# Tuning a minibinder against a Bacillota glycosyltransferase

The starting design is a 74-residue minibinder built from helices and strands, and it has no clearly defined way of sitting on its target, a glycosyltransferase from Bacillota (possibly a single domain of it). Every structure and every effect on binding here is computed, not measured.

Target sequence: MDKLVAAIVVTYNRKNLLLENIECLKQQSESDKLDIIIIDNASTDGTESALQPYILDKSIIYINTGSNLGGAGGFNFGISYAAKNNINIYG

Starting binder: DEEILKLMLRLPKKFDGIPVVFARKKGKAYGIRLYDKDITVYDENGNEIDVEVKEDDLEERLKKIIKKLLKLIN

Predicted starting complex, target first:
């Protein structure tokens, strides 16, 4: 049984740091075994627009929560999403 | 087991907000967040759980935590 690993990143108004984080994650040697899930706590700094290339080529899974849930709330949402949607199916 | 550890160790330790969700079998999952020197563990429902490990070295703490979590998934 192959293992499934997902990196869940919670972001709020940190567009440039997020872009650096995504590129770092993509350069991992195990990147084809890693799902990247971005939980956006309703950023207003252009984060969603900057992520469009990644969303369109399916390099990331992007979810905007619509409100600032805080760090812990964002992680709770992201982990529950991965578990509920059976992320190891690789849709 | 070692593949997960290698991935966690290669991630930037100062990456704000990056957990790793480990799903071993049949939808069972848990997450590990490493921020600077803090390690936080989440269950599959996103709740923080306590994993006690007596170890001062960050890398060794992470190894022991991952090993314990992999046993619990059985």
């Amino acid at each position: 049984m192959d293992k499934l690993v997902a990196a869940i990143v919670v972001t709020y108004n940190r567009k440039n740091l997020l872009l650096e984080n995504i590129e770092c994650l993509k350069q991992q040697s195990e990147s084809d075994k890693l799902d990247i899930i971005i939980i956006d706590n309703a950023s207003t700094d252009g984060t969603e627009s900057a992520l469009q290339p990644y969303i369109l080529d399916k390099s990331i899974i992007y979810i905007n929560t619509g409100s600032n849930l805080g760090g812990a709330g964002g992680f709770n949402f992201g982990i529950s999403y991965a578990a509920k949607n059976n992320i190891n199916i690789y849709g | 087991d070692e593949e997960i550890l290698k991935l966690m160790l290669r991630l930037p330790k100062k990456f704000d907000g990056i957990p790793v969700v480990f799903a071993r079998k049949k939808g069972k999952a848990y997450g590990i967040r490493l921020y600077d020197k803090d390690i936080t563990v989440y269950d599959e429902n996103g709740n923080e759980i306590d994993v006690e490990v007596k170890e001062d070295d960050l890398e060794e703490r992470l190894k022991k935590i991952i090993k314990k979590l992999l046993k619990l998934i059985n």

Each mutant is made from the baseline, meaning the best design so far. Mutations are always in the binder, and target residues are labelled as such.

## 1. F22→S and K26→N

Q: Would F22→S with K26→N be expected to raise or lower binding?

A: Lower it, most likely. A strand loses an aromatic ring and a loop loses a positive charge. Neither design docks convincingly, so contacts cannot explain the drop. The starting design remains the baseline.

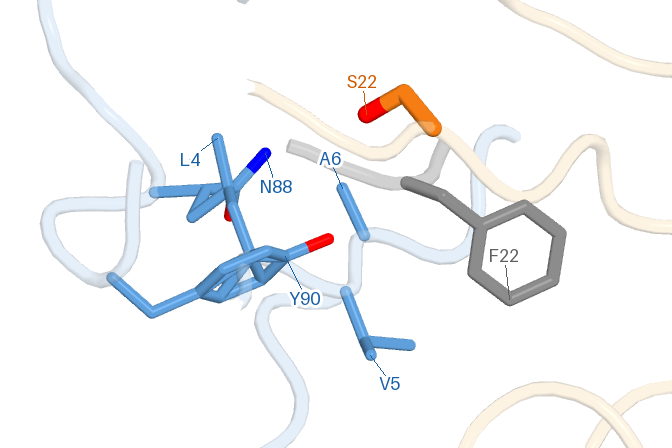
F22→S, with the old side chain in gray, the new one in orange, and target L4, V5, A6, N88 and Y90 in blue. In every panel, a dashed line is a polar contact in that particular model; the text counts only contacts that most of the models share.

## 2. P19→V, K26→N and E44→K

Q: Weaker or stronger: the binder with P19→V, K26→N and E44→K?

A: Stronger, by prediction. The binder now settles into place, with V19 making a backbone hydrogen bond to target I8 and resting against target F75 and I79. Proline lacks a backbone NH, so replacing it may allow strand-like pairing, though no mutation is isolated here. N26 has no lasting contact, and K44 only grazes target I79, S80 and A83. All three carry forward.

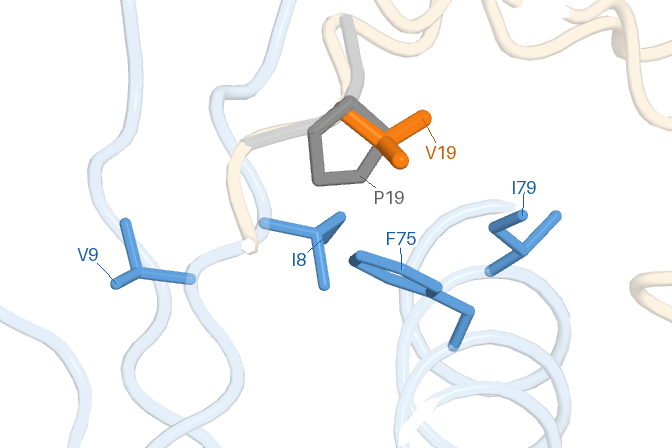
P19→V beside target I8, V9, F75 and I79.

## 3. A23→I, L58→V and L72→K

Q: Is the mutant with A23→I, L58→V and L72→K worse at binding than the baseline?

A: No, they're predicted to be comparable. A23 pairs its backbone with target L4 and touches target N86, whereas I23 merely brushes that leucine. The binder shifts, gaining some backbone bonds and losing others, which may even out. Positions 58 and 72 stay off the interface. The baseline is unchanged.

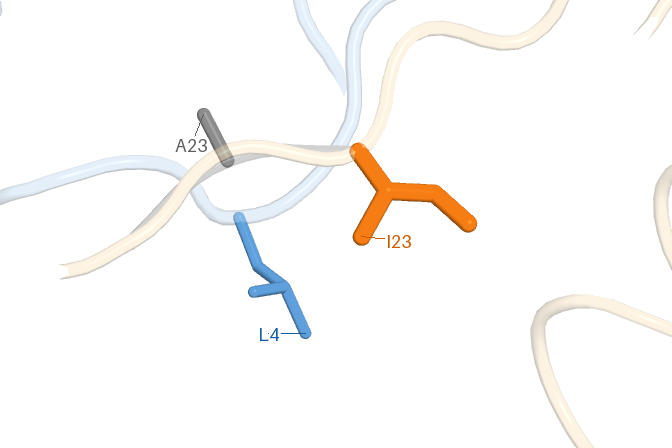
A23→I near target L4, with the old binder laid onto the new pose.

## 4. L11→I, K25→R and Y42→R

Q: Would L11→I, K25→R and Y42→R make a stronger or a weaker candidate?

A: Much weaker, the prediction suggests. The mutant has no reliable placement. L11 and K25 make only glancing contacts in the baseline, while Y42 lies against target I79. Putting a charge beside that hydrophobic residue is one plausible cause.

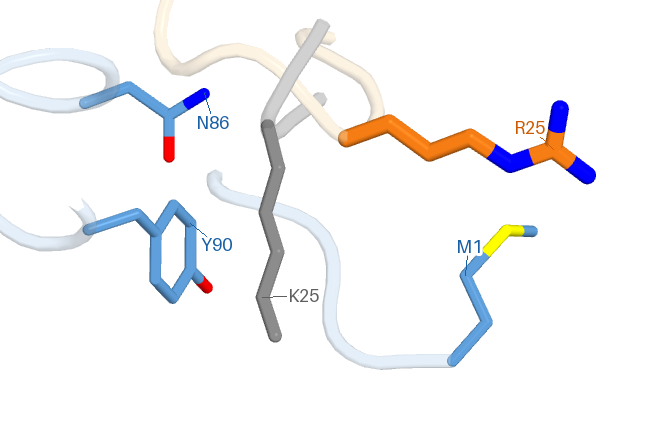
K25→R near target M1, N86 and Y90, with the mutant laid onto the earlier design's pose.

## 5. G17→A and Y42→N

Q: What do G17→A and Y42→N do to affinity?

A: They sharply reduce predicted affinity, and the docking becomes uncertain. In the baseline, G17 bonds to the backbone of target V10 and Y42 covers target I79. Alanine may restrict the loop, or the small, polar asparagine may cover the isoleucine poorly.

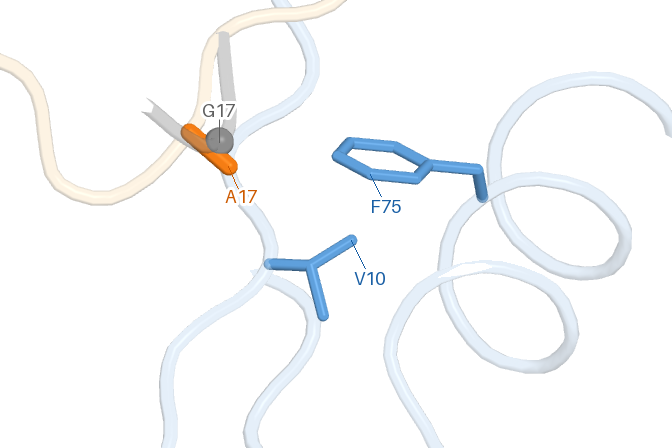
G17→A beside target V10 and F75.

## 6. R10→N, A23→W and R33→V

Q: Are R10→N, A23→W and R33→V an upgrade for binding?

A: No, they're a predicted downgrade. N10 keeps the contact with target Q28, and W23 spreads over target K3, L4, V5, I89 and Y90. However, V33 gives up arginine's contact with target F75, and as the binder shifts, V21 leaves target I8 and I79. The tryptophan's new contacts apparently do not repay the packing lost elsewhere.

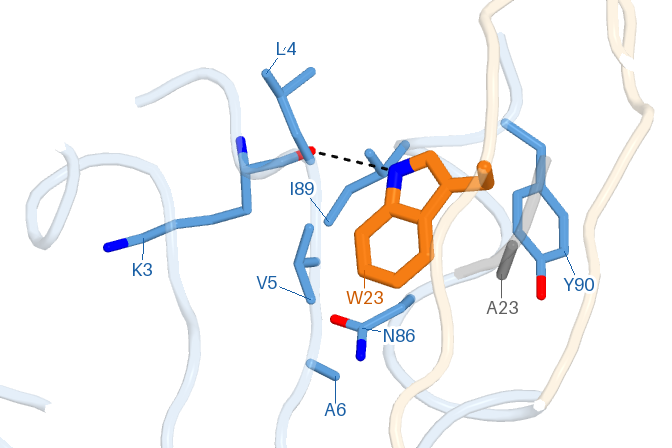
A23→W among target K3, L4, V5, I89 and Y90.

## 7. A23→T and G46→N

Q: Relative to the baseline, would A23→T with G46→N be expected to raise or lower binding?

A: Lower it, most likely. No dependable binding arrangement emerges. Threonine adds a polar branch where A23 meets target L4, and asparagine replaces a flexible glycine that skims target N76 and I79. Either could disturb the fit.

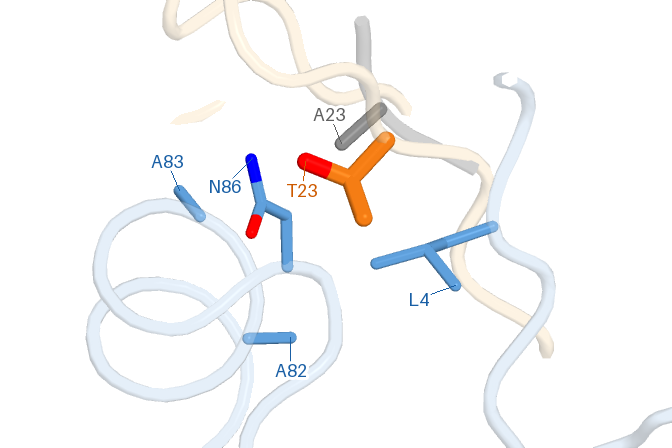
A23→T near target L4, A82, A83 and N86.

## 8. V19→N and K25→N

Q: Weaker or stronger: the binder with V19→N and K25→N?

A: Weaker, as modelled, and without a settled position. K25 has little contact to lose, while V19 sits against target F75 and I79. A polar amide probably suits that greasy patch less well.

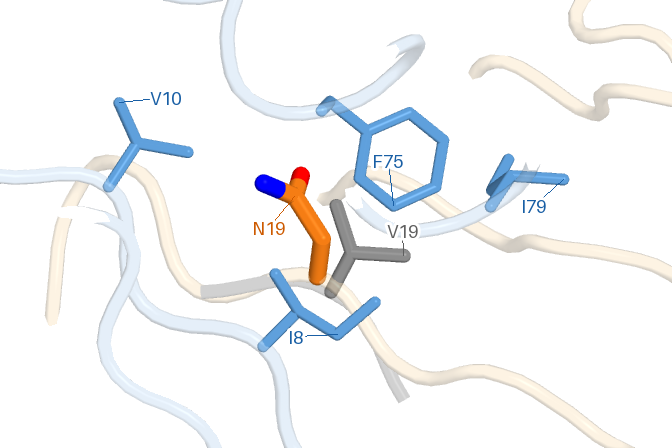
V19→N beside target I8, V10, F75 and I79.

## 9. G17→L, K25→I and L70→E

Q: Is the mutant with G17→L, K25→I and L70→E worse at binding than the baseline?

A: Yes, it's predicted to be worse, and its placement is unclear. K25 and L70 only skim the target in the baseline, whereas G17 pairs with target V10. Both replacements of this glycine accompany a loss, hinting that a side chain fits poorly here, though neither is tested alone.

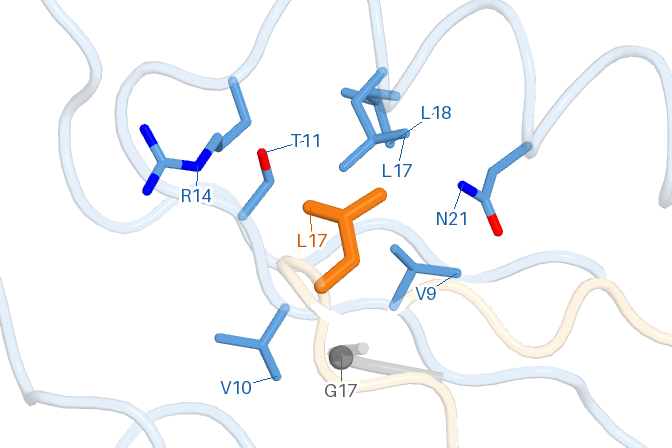
G17→L near target V9, V10, L17, L18 and N21.

## 10. R10→T, A23→I and I66→A

Q: Would R10→T, A23→I and I66→A make a stronger or a weaker candidate?

A: Stronger, it seems from the prediction. The new side chains touch little: T10 grazes target Q28, I23 brushes target L4 and V5 without alanine's backbone bond, and position 66 stays off the interface.

The binder shifts, however. G17 releases target V10, while I4, L11 and F15 settle against target L4, Q28 and C24, respectively. This packing along the first helix and the following loop may explain the gain. A23→I also appears in the neutral mutant 3, so it cannot simply take the credit. All three join the baseline.

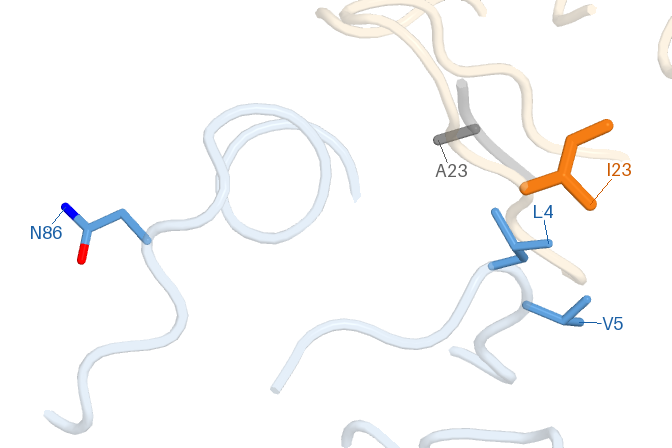
A23→I beside target L4, V5 and N86.

## 11. F22→V and N45→D

Q: What do F22→V and N45→D do to affinity?

A: They raise it, by prediction. V22 keeps the backbone bond to target A6 and the packing against target I8 and I79, but lacks phenylalanine's reach to target A82 and A83. R24 gains a hydrogen bond to the backbone of target A82, perhaps because valine leaves more room. D45 keeps asparagine's backbone bond to target S80, and its charge could also contribute. Both mutations carry forward.

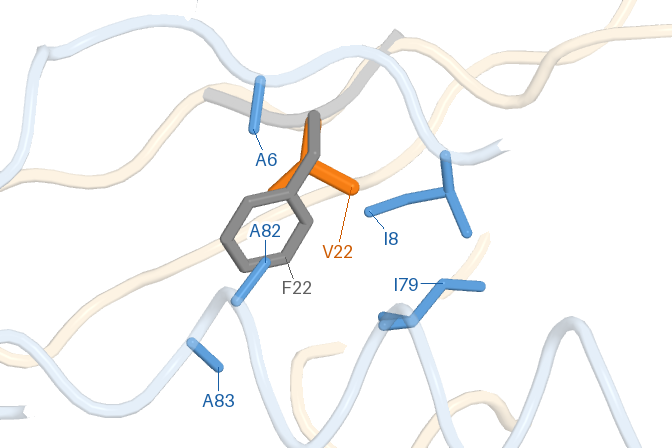
F22→V among target A6, I8, I79, A82 and A83.

## 12. Y42→V and D45→Q

Q: Is Y42→V with D45→Q an upgrade over the baseline?

A: No, it's a large predicted downgrade. V42 still touches target I79, but Q45 loses the bond to target S80, and V22 comes away from target I8 and I79. Since the lost bond uses the binder's backbone, a change in loop shape may be involved.

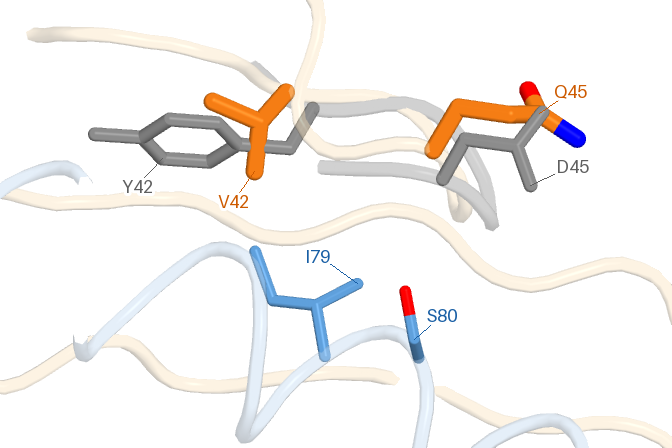
D45→Q and Y42→V beside target I79 and S80.

## 13. V22→S, L72→K and I73→L

Q: Would V22→S, L72→K and I73→L be expected to raise or lower binding?

A: Lower it, most likely by a lot. S22 retains the backbone bond to target A6 and touches target I8, but no longer target I79. R24 also loses its bond to target A82. Positions 72 and 73 make no lasting contact, so serine is the leading suspect.

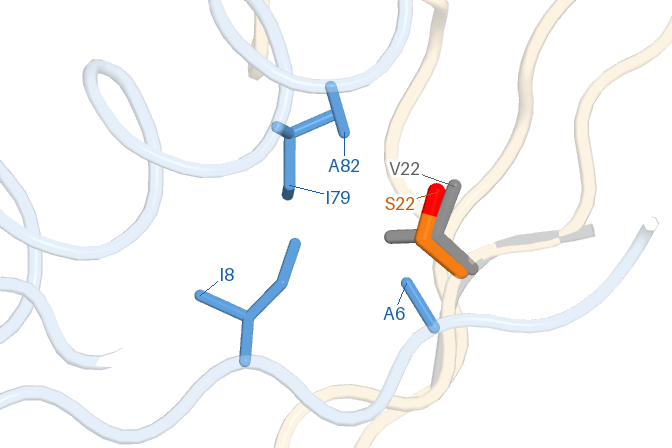
V22→S among target A6, I8, I79 and A82.

## 14. V22→S, D45→N and L72→K

Q: Weaker or stronger: the binder with V22→S, D45→N and L72→K?

A: Far weaker, as computed. N45 bonds through its backbone to target N76 as well as S80, and K72 stays off the interface. S22 remains paired with target A6 but loses both target I8 and I79. An extra hydrogen bond seems a poor substitute for hydrophobic packing.

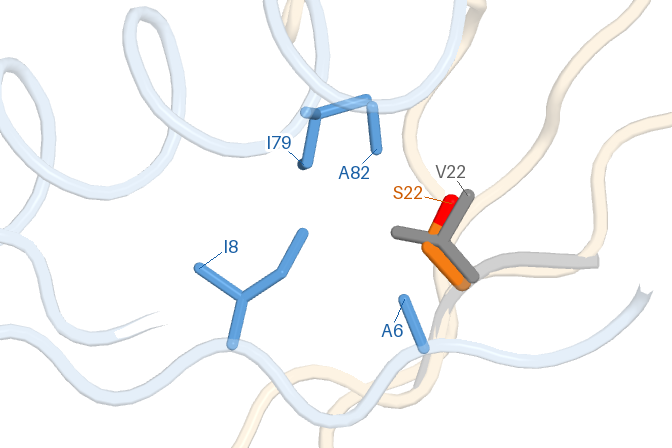
V22→S with target A6, I8, I79 and A82.

## 15. V22→S, G31→A and L58→V

Q: Is the mutant with V22→S, G31→A and L58→V worse at binding than the baseline?

A: Yes, far worse in the prediction. S22 rests on target A6 instead of the two isoleucines. The binder also shifts, pulling L7 off target V5 and moving L11 from target Q28 and L34 to target A7. Positions 31 and 58 have no steady partner on the target, though they could alter the binder's shape.

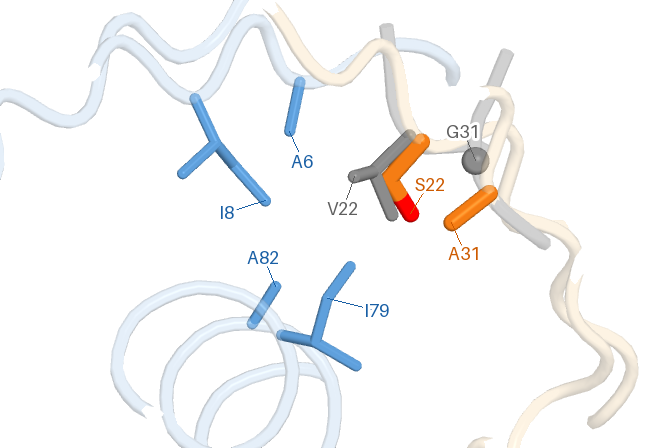
V22→S and G31→A with target A6, I8, I79 and A82.

## 16. V22→S and Y35→D

Q: Would V22→S with Y35→D make a stronger or a weaker candidate?

A: Weaker, the modelling suggests. Position 35 is off the interface before and after, while S22 again keeps its backbone bond and loses valine's packing. Serine is never tested alone, but the repeated losses point to a need for a nonpolar side chain here.

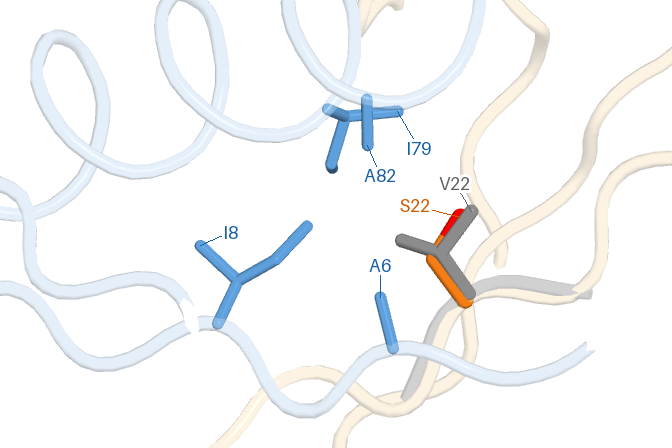
V22→S near target A6, I8, I79 and A82.

## 17. V19→F, A29→L and K44→Y

Q: What do V19→F, A29→L and K44→Y do to affinity?

A: They greatly reduce predicted affinity, leaving no convincing docked position. In the baseline, A29 sits against target A83, while V19 and K44 touch the target only lightly. All three replacements are bulkier, so crowding is plausible, but the culprit cannot be singled out.

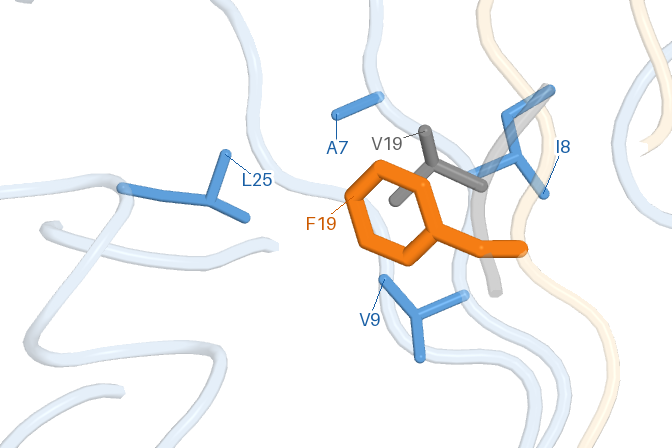
V19→F beside target A7, I8, V9 and L25.

## What this target wants

The best design is mutant 11, which carries R10→T, P19→V, F22→V, A23→I, K26→N, E44→K, N45→D and I66→A. It is predicted to bind far better than the start, with a confidently modelled interface.

Final binder: DEEILKLMLTLPKKFDGIVVVVIRKNGKAYGIRLYDKDITVYDKDGNEIDVEVKEDDLEERLKKIAKKLLKLIN

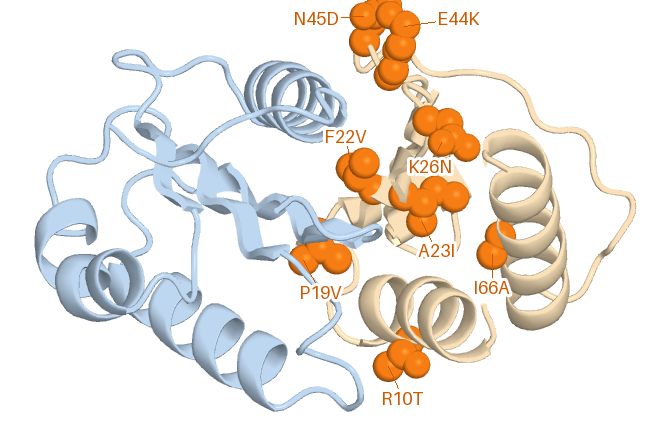
The final complex, with the target in pale blue, the binder in pale orange, and side chains that differ from the start as orange spheres.

The predictions favor a binder that extends the target's sheet. The backbones of V20, V22 and R24 pair with target I8, A6 and L4, respectively, and the long, positive R24 forms a salt bridge with target D35.

Beside that pairing, they favor covering the target's hydrophobic I8, F75 and I79, using compact nonpolar side chains at binder positions 20 and 22, supported by Y42 and R33. The small A29 fits against target A83, and the backbone of D45 bonds to target S80. A second hydrophobic surface, formed by I4, L7, L11 and F15, covers target L4, V5, C24, L25 and L34.

Because the mutations come in groups, the cautions are inferences. The predictions favor avoiding serine at 22, preferring valine to proline, asparagine or phenylalanine at 19, and keeping G17, Y42 and the shape of the loop around 45. They also discourage adding bulk or hydrogen bonds at the expense of packing against target I8 and I79.